Side-chain edits to a nanobody against a SUI1 domain-containing protein

The site on this SUI1 domain-containing protein, from Euteleosteomorpha, mixes aromatic and aliphatic side chains with prolines, charged groups and exposed backbone, spread over helices and loops. A binder has to cover the greasy parts while leaving the polar groups either a partner or access to water.

Target sequence: MQECHQFVFPGQEPLTKKGHLDPIDISVASRGSNKKVTLIKNLELYGLDPTVVSTALQRRVQASAVLQPLPGAKDRVIVQVQGNQIHHVGNLLLDHYKVPRKFIQGLEKAQKGGKKK

Starting nanobody: QVQLVESGGGLVQAGGSLRLACIASGRIFSTRNMAWFRQAPGKEREFVAAIVRFNGNTYYGESVKGRFTISRDNAKNTVYLQMNRLKPEDTAVYFCAAGYLIKPLENIEDKVDFWGQGTQVTVSS

Predicted complex (target, then binder):
């Protein structure tokens, strides 16, 4: 049995899963042997406009960003950014939009990018 | 620096209605979600209602759901709170708020970018 602890988002959902609000999800996917993209989803559940966030990210990282449909979700999107941008996405969400860290998933997957000497 | 201006508060009898308005600067209105909060004497500030800018979705605190309606007028850069069937426990200072987040998340008040100065609503029994 599902418990409804949250209001409907984006206006179509009558119930929430087990009283859980899905976090903003940040992940990195490969688009070829050396090409990576950063994927951000669930922004709408927090009232964040994916178009506005995409634009802010492009300005911060100077990399292309596009919106793609979120599979299985009507009227929701994934923000796709060129490169491994987890660190910059995290800083934008935490510092500018002030999203509490517990509602962001995937920050621990930031590239450990210390150069090997 | 005042970027949100509330109006429409006052004294009303229980069971009555009031409509609050909040005028925002165009820059704030076009980029932030809008919300109403309230604070009764001796209580913490509580979330009342929010409206999401990009899709128009609305959210309500449990104590006001079904009685209050939030709406926006893009031509006037104004958000409204229609308050019906008012009760004495609705007595509070009502604040307009603007920010990127709209959920009643932990410490949501710290995530509000702009607060209005507040308008008093008093509901007499």
């Amino acid at each position: 049995m599902q418990e409804c602890h949250q209001f409907v988002f984006p206006g179509q959902e009558p119930l929430t899963k087990k009283g859980h609000l899905d976090p903003i999800d940040i992940s990195v996917a490969s688009r070829g042997s050396n090409k990576k993209v950063t994927l951000i989803k669930n922004l709408e559940l927090y009232g964040l406009d994916p178009t506005v966030v995409s634009t802010a990210l492009q300005r911060r990282v100077q990399a292309s960003a596009v919106l793609q449909p979120l599979p299985g979700a009507k009227d929701r999107v994934i923000v796709q950014v060129q490169g491994n941008q987890i660190h910059h996405v995290g800083n934008l969400l935490l510092d500018h939009y002030k999203v509490p860290r517990k509602f962001i998933q995937g920050l621990e997957k930031a590239q450990k990018g210390g150069k090997k000497k | 620096q005042v970027q949100l201006v509330e109006s429409g508060g006052g004294l009303v009898q229980a069971g009555g209605s009031l409509r609050l308005a909040c005028i925002a600067s165009g820059r704030i209105f076009s980029t932030r979600n809008m919300a109403w909060f309230r604070q009764a004497p001796g209580k913490e500030r509580e979330f009342v209602a929010a409206i999401v800018r990009f899709n128009g979705n609305t959210y309500y605190g449990e104590s006001v759901k079904g009685r209050f309606t939030i709406s926006r007028d893009n031509a006037k850069n104004t958000v409204y709170l229609q308050m019906n069937r008012l009760k004495p426990e609705d007595t509070a200072v009502y604040f307009c708020a603007a920010g990127y987040l709209i959920k009643p998340l932990e410490n949501i008040e710290d995530k509000v970018d702009f607060w209005g100065q507040g308008t008093q609503v008093t509901v007499s029994s």

Structures and outcomes alike are computed rather than measured, with each edit judged by how a predictive model rates the interface. Residues are numbered sequentially along each chain, not by an antibody scheme.

At the start, the binder's CDR1 and CDR2 lie mainly against the target stretch from E44 to P50. CDR3 covers target L45, Y46 and L48, along with a second stretch from H96 to F103, where binder E106 forms a salt bridge with target K102. This design is the current lead.

When N33→S is introduced in CDR1, the complex is predicted to be weaker. Binder N33 hydrogen-bonds to the backbone of target G47. Serine is shorter and may not reach, although the mutant has no reliable pose to check this against. N33 stays.

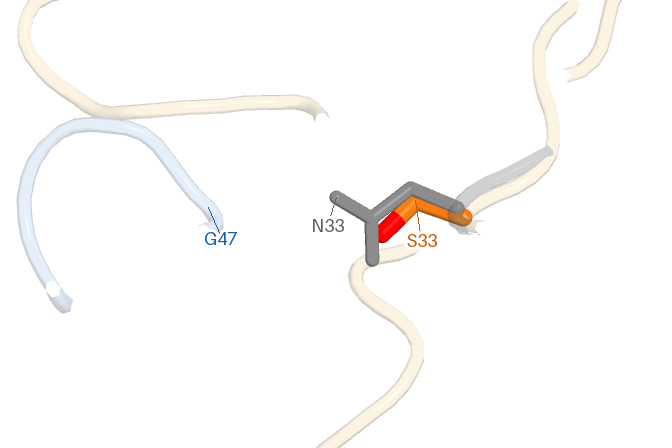
N33→S laid onto the earlier pose beside target G47, with the old side chain gray, the new one orange and the target blue. These views use one predicted model apiece and draw its polar contacts as dashes; only those that persist from model to model count as bonds in the text.

Flagging F54→L in CDR2: predicted to be far looser than the current lead. The phenyl ring rests on target E44, G47, L48, D49 and P50. The mutant cannot be placed with confidence, but leucine plausibly lacks the broad, flat face needed to cover that stretch. The edit is dropped.

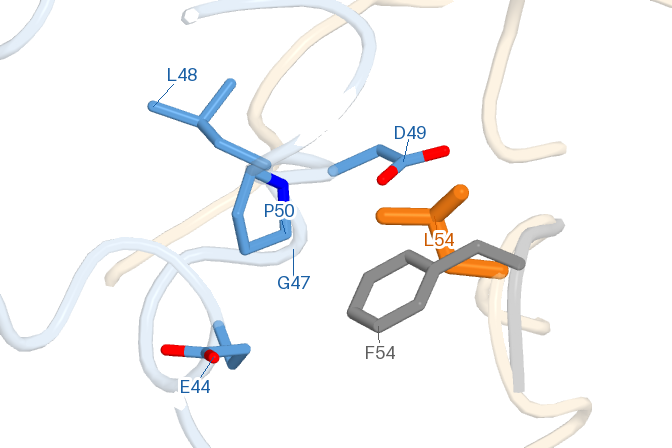
F54→L laid onto the earlier pose, with target E44, G47, L48, D49 and P50.

The mutant carrying R53→Y in CDR2 and D110→W in CDR3 is predicted to bind far less tightly than the current lead. Binder R53 forms a salt bridge with target D49, while binder D110 only grazes target K98. Tyrosine gives up the charge pair and tryptophan adds bulk at the rim. With no dependable pose and neither edit tried alone, the loss cannot be assigned, and both are discarded.

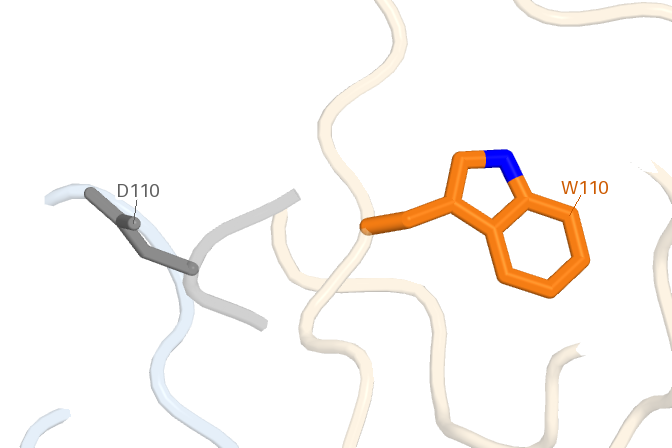
D110→W laid onto the earlier pose, with no target residue near enough to draw.

When L101→K is introduced in CDR3, the modelled complex is much weaker. Binder L101 sits against target Y46, L48 and V99, a hydrophobic cluster. No clear pose emerges for the mutant, but burying a charge among those side chains would probably be costly. Leucine stays.

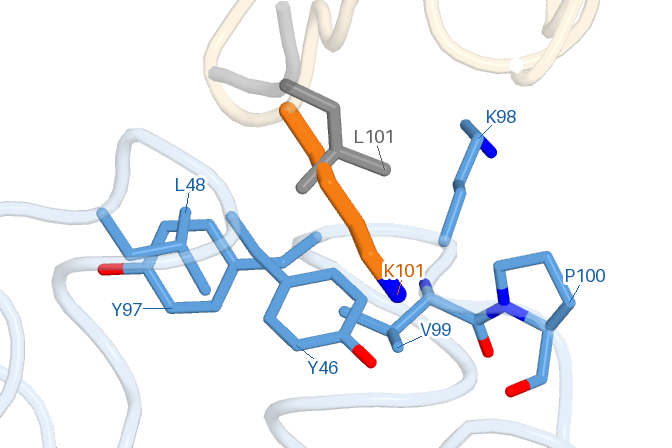
L101→K laid onto the earlier pose, with target Y46, L48 and Y97 through P100.

Flagging L101→W: expected to be far looser than the current lead. Tryptophan is largely hydrophobic, like the leucine it replaces, yet this mutant also has no trustworthy placement. Read alongside the lysine result, this suggests that the space by target L48 and V99 restricts size as well as charge. The lead is unchanged.

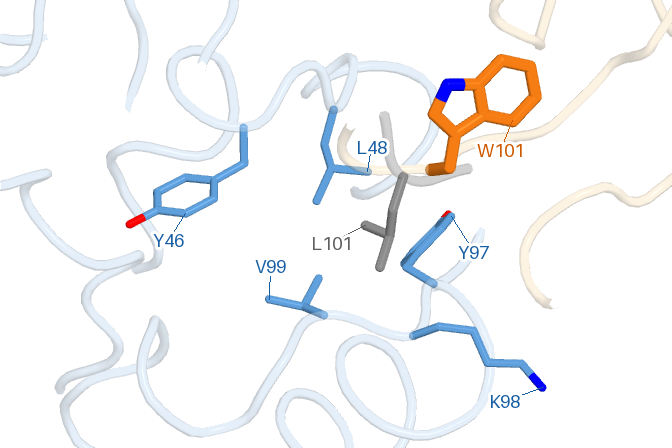
L101→W with target Y46, L48, Y97, K98 and V99.

The I102→Y mutant, also in CDR3, is computed to bind much less tightly than the current lead. Binder I102 only brushes target Y46 and G47, and the mutant's pose is uncertain, so the contacts do not explain so large a loss. A long aromatic side chain may crowd the loop or change its shape. The edit is dropped.

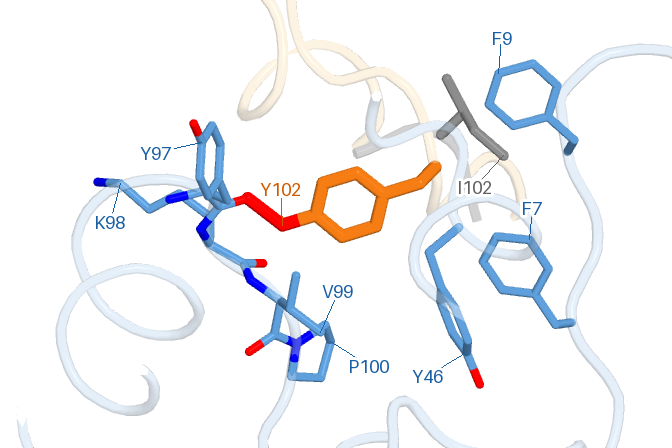
I102→Y with target F7, F9, Y46 and Y97 through P100.

When F54→I is introduced, the predicted complex is far weaker. The ring that covers target E44 and G47 through P50 is gone, and no convincing pose remains. Isoleucine fares as leucine did, which suggests that hydrophobicity alone is not enough here. F54 stays.

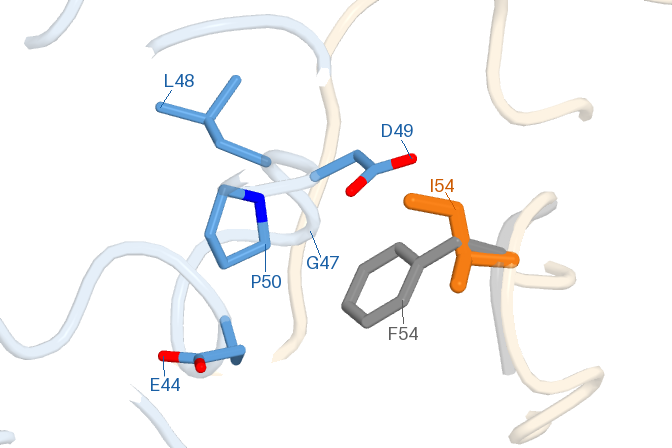
F54→I laid onto the earlier pose, with target E44 and G47 through P50.

Flagging L105→F in CDR3: predicted to be tighter than the current lead. Leucine lies against target Y46, P100 and F103, and phenylalanine keeps those partners as the pose shifts. Aromatic rings pack well against proline and other aromatics, so a better fit to the same patch is a likely explanation. This mutant becomes the current lead.

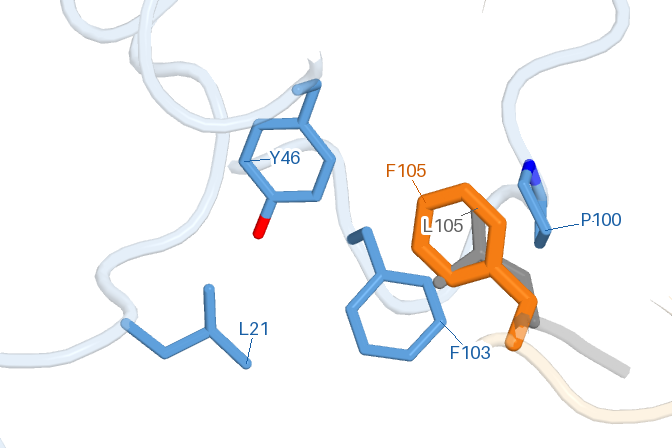
L105→F with target L21, Y46, P100 and F103.

The I102→T mutant is predicted to bind far less tightly than the current lead. In the shifted pose, binder I102 rests against target Y46 and G47. Threonine keeps the beta branch but is smaller and carries a hydroxyl, which may lose water without gaining a partner. The mutant's pose is too uncertain to confirm this, and the edit is discarded.

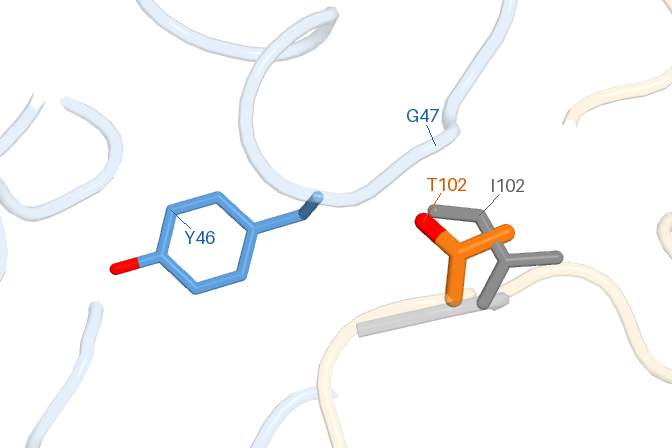
I102→T with target Y46 and G47.

When Y59→R in CDR2 and L101→Y in CDR3 are introduced together, the modelled complex is much weaker. Binder Y59 has no consistent target partner in the lead, whereas L101 contacts target L48 and V99. The mutant gives no reliable pose. Earlier losses at position 101 cast suspicion on the new tyrosine, but this pair cannot separate the effects. Neither edit is kept.

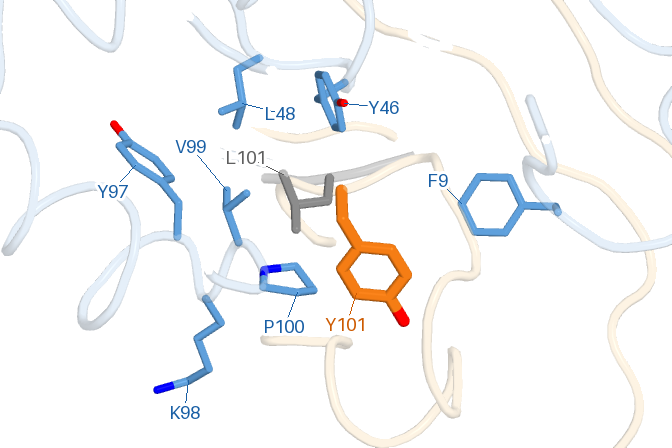
L101→Y with target F9, Y46, L48 and Y97 through P100.

Flagging I102→V: computed to be tighter than the current lead. The pose moves, and isoleucine's packing against target Y46 and G47 gives way to a hydrogen bond between the backbones of binder V102 and target Y46. Losing a methylene may let the main chains approach. Valine is about the size of threonine, so staying nonpolar seems to matter too. V102 joins F105 in the current lead.

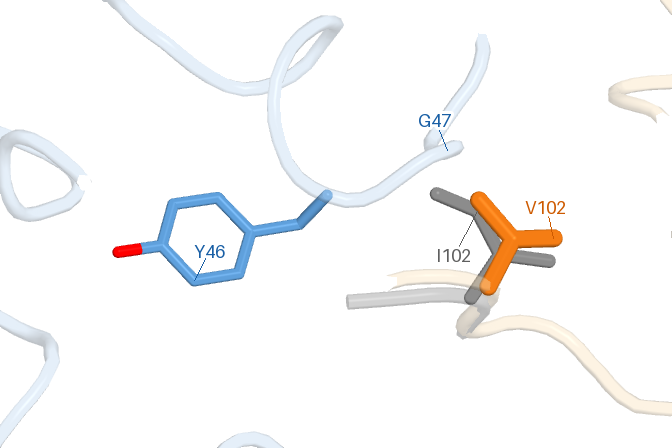
I102→V with target Y46 and G47, the old binder laid onto the new pose.

The F54→Y mutant is expected to bind much less tightly than the current lead. Phenylalanine contacts target E44, L48, D49 and P50. Tyrosine, in an altered pose, keeps the acidic residues but loses L48 and P50. The added hydroxyl probably displaces the ring from the nonpolar part of its seat, so F54 is retained.

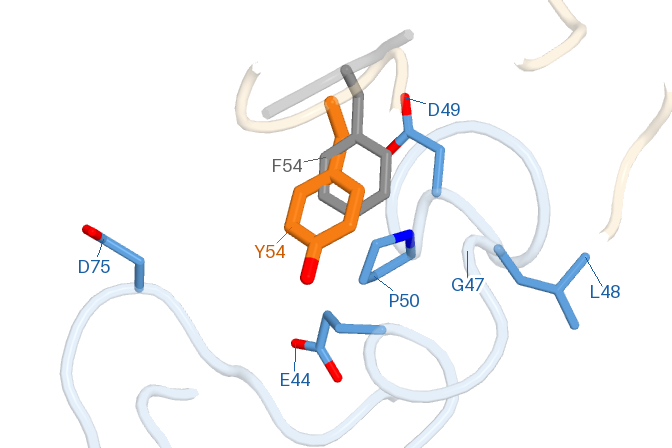
F54→Y with target E44, G47 through P50, and D75.

When Y100→M is introduced in CDR3, the complex is predicted to be weaker. Binder Y100 lies against the helical target residues H96 and Y97. With methionine the binder shifts and the H96 contact disappears. A flexible chain apparently spans these rings less well than an aromatic side chain does. The edit is dropped.

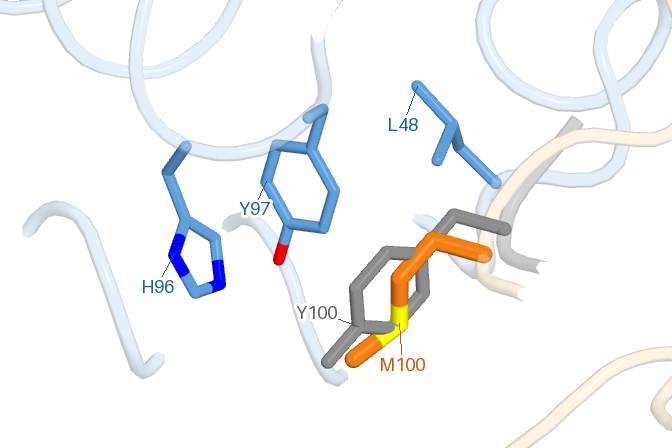
Y100→M with target L48, H96 and Y97.

Flagging L101→Y, now alone: predicted to be far looser than the current lead. Leucine's fit against target L48 and V99 gives way to an uncertain pose. In this background tyrosine causes a large loss without Y59→R, perhaps because, like tryptophan, it is too bulky. L101 stays.

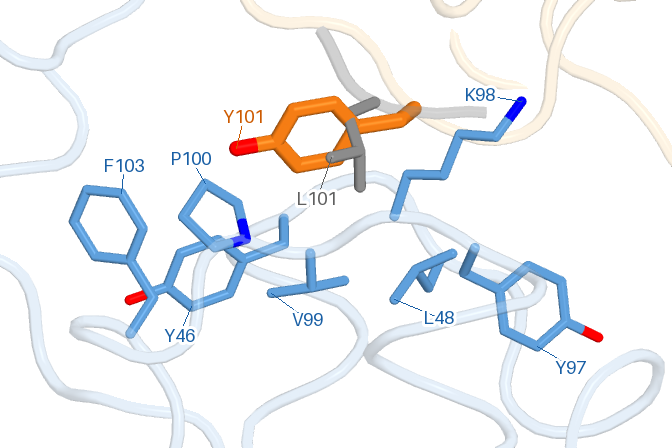
L101→Y with target Y46, L48, Y97 through P100, and F103.

The mutant carrying Y100→F and K103→F, both in CDR3, is predicted to bind more tightly than the current lead. Binder F100 keeps the contacts with target H96 and Y97 without a hydroxyl. Binder K103 lies against target L21 and L45 and hydrogen-bonds to the L45 backbone, whereas its replacement, in a shifted pose, meets target F7 and Y46. New aromatic packing may outweigh the lost hydrogen bond, but neither edit is tested alone, so the gain belongs to the pair. Both are kept.

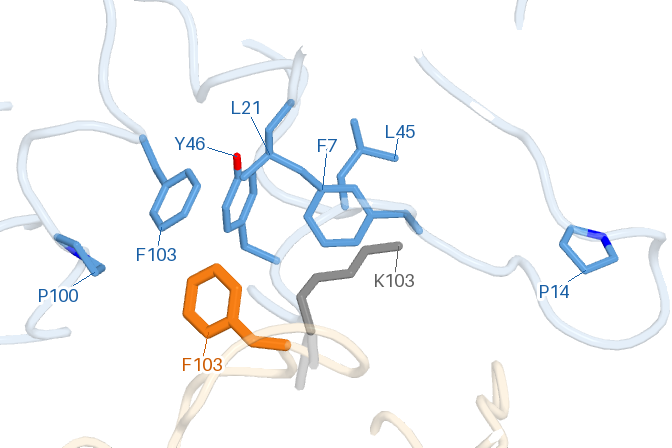
Binder K103→F with target F7, P14, L21, L45, Y46, P100 and F103.

The best design overall carries Y100→F, I102→V, K103→F and L105→F. It is predicted to bind far better than the start, with moderate confidence in the modelled interface. In its pose, binder F105 rests on target V8, and binder Y59 takes over from N57 against target P10.

Final sequence: QVQLVESGGGLVQAGGSLRLACIASGRIFSTRNMAWFRQAPGKEREFVAAIVRFNGNTYYGESVKGRFTISRDNAKNTVYLQMNRLKPEDTAVYFCAAGFLVFPFENIEDKVDFWGQGTQVTVSS

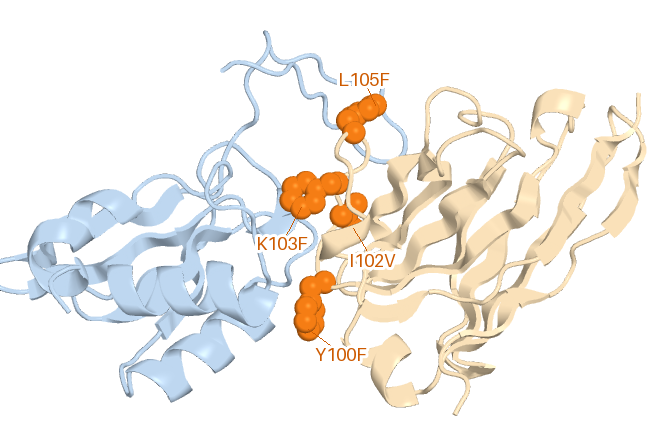
The whole final complex, with the target pale blue, the binder pale orange and the side chains that differ from the start as orange spheres.

The predictions favor a nonpolar CDR3 face with closely matched side-chain sizes. Binder position 100 suits an aromatic ring against target H96 and Y97, position 101 a leucine against target L48 and V99, and position 102 a small nonpolar residue whose backbone can pair with target Y46. Phenylalanine is favored at binder 105, though its partners depend on the pose, and at binder 103 beside target F7 and Y46, at least together with F100. In CDR2, position 54 suits an unsubstituted phenyl ring across the target stretch from E44 to P50.

Around this core, the favored designs keep their polar links: binder N33 to the target G47 backbone, binder R53 to target D49, and binder E106 to target K102, although neither salt bridge is tested in isolation. The predictions argue against serine at binder 33, aliphatic side chains or a ring hydroxyl at 54, methionine at 100, a positive charge or large aromatics at 101, and polar or bulky side chains at 102.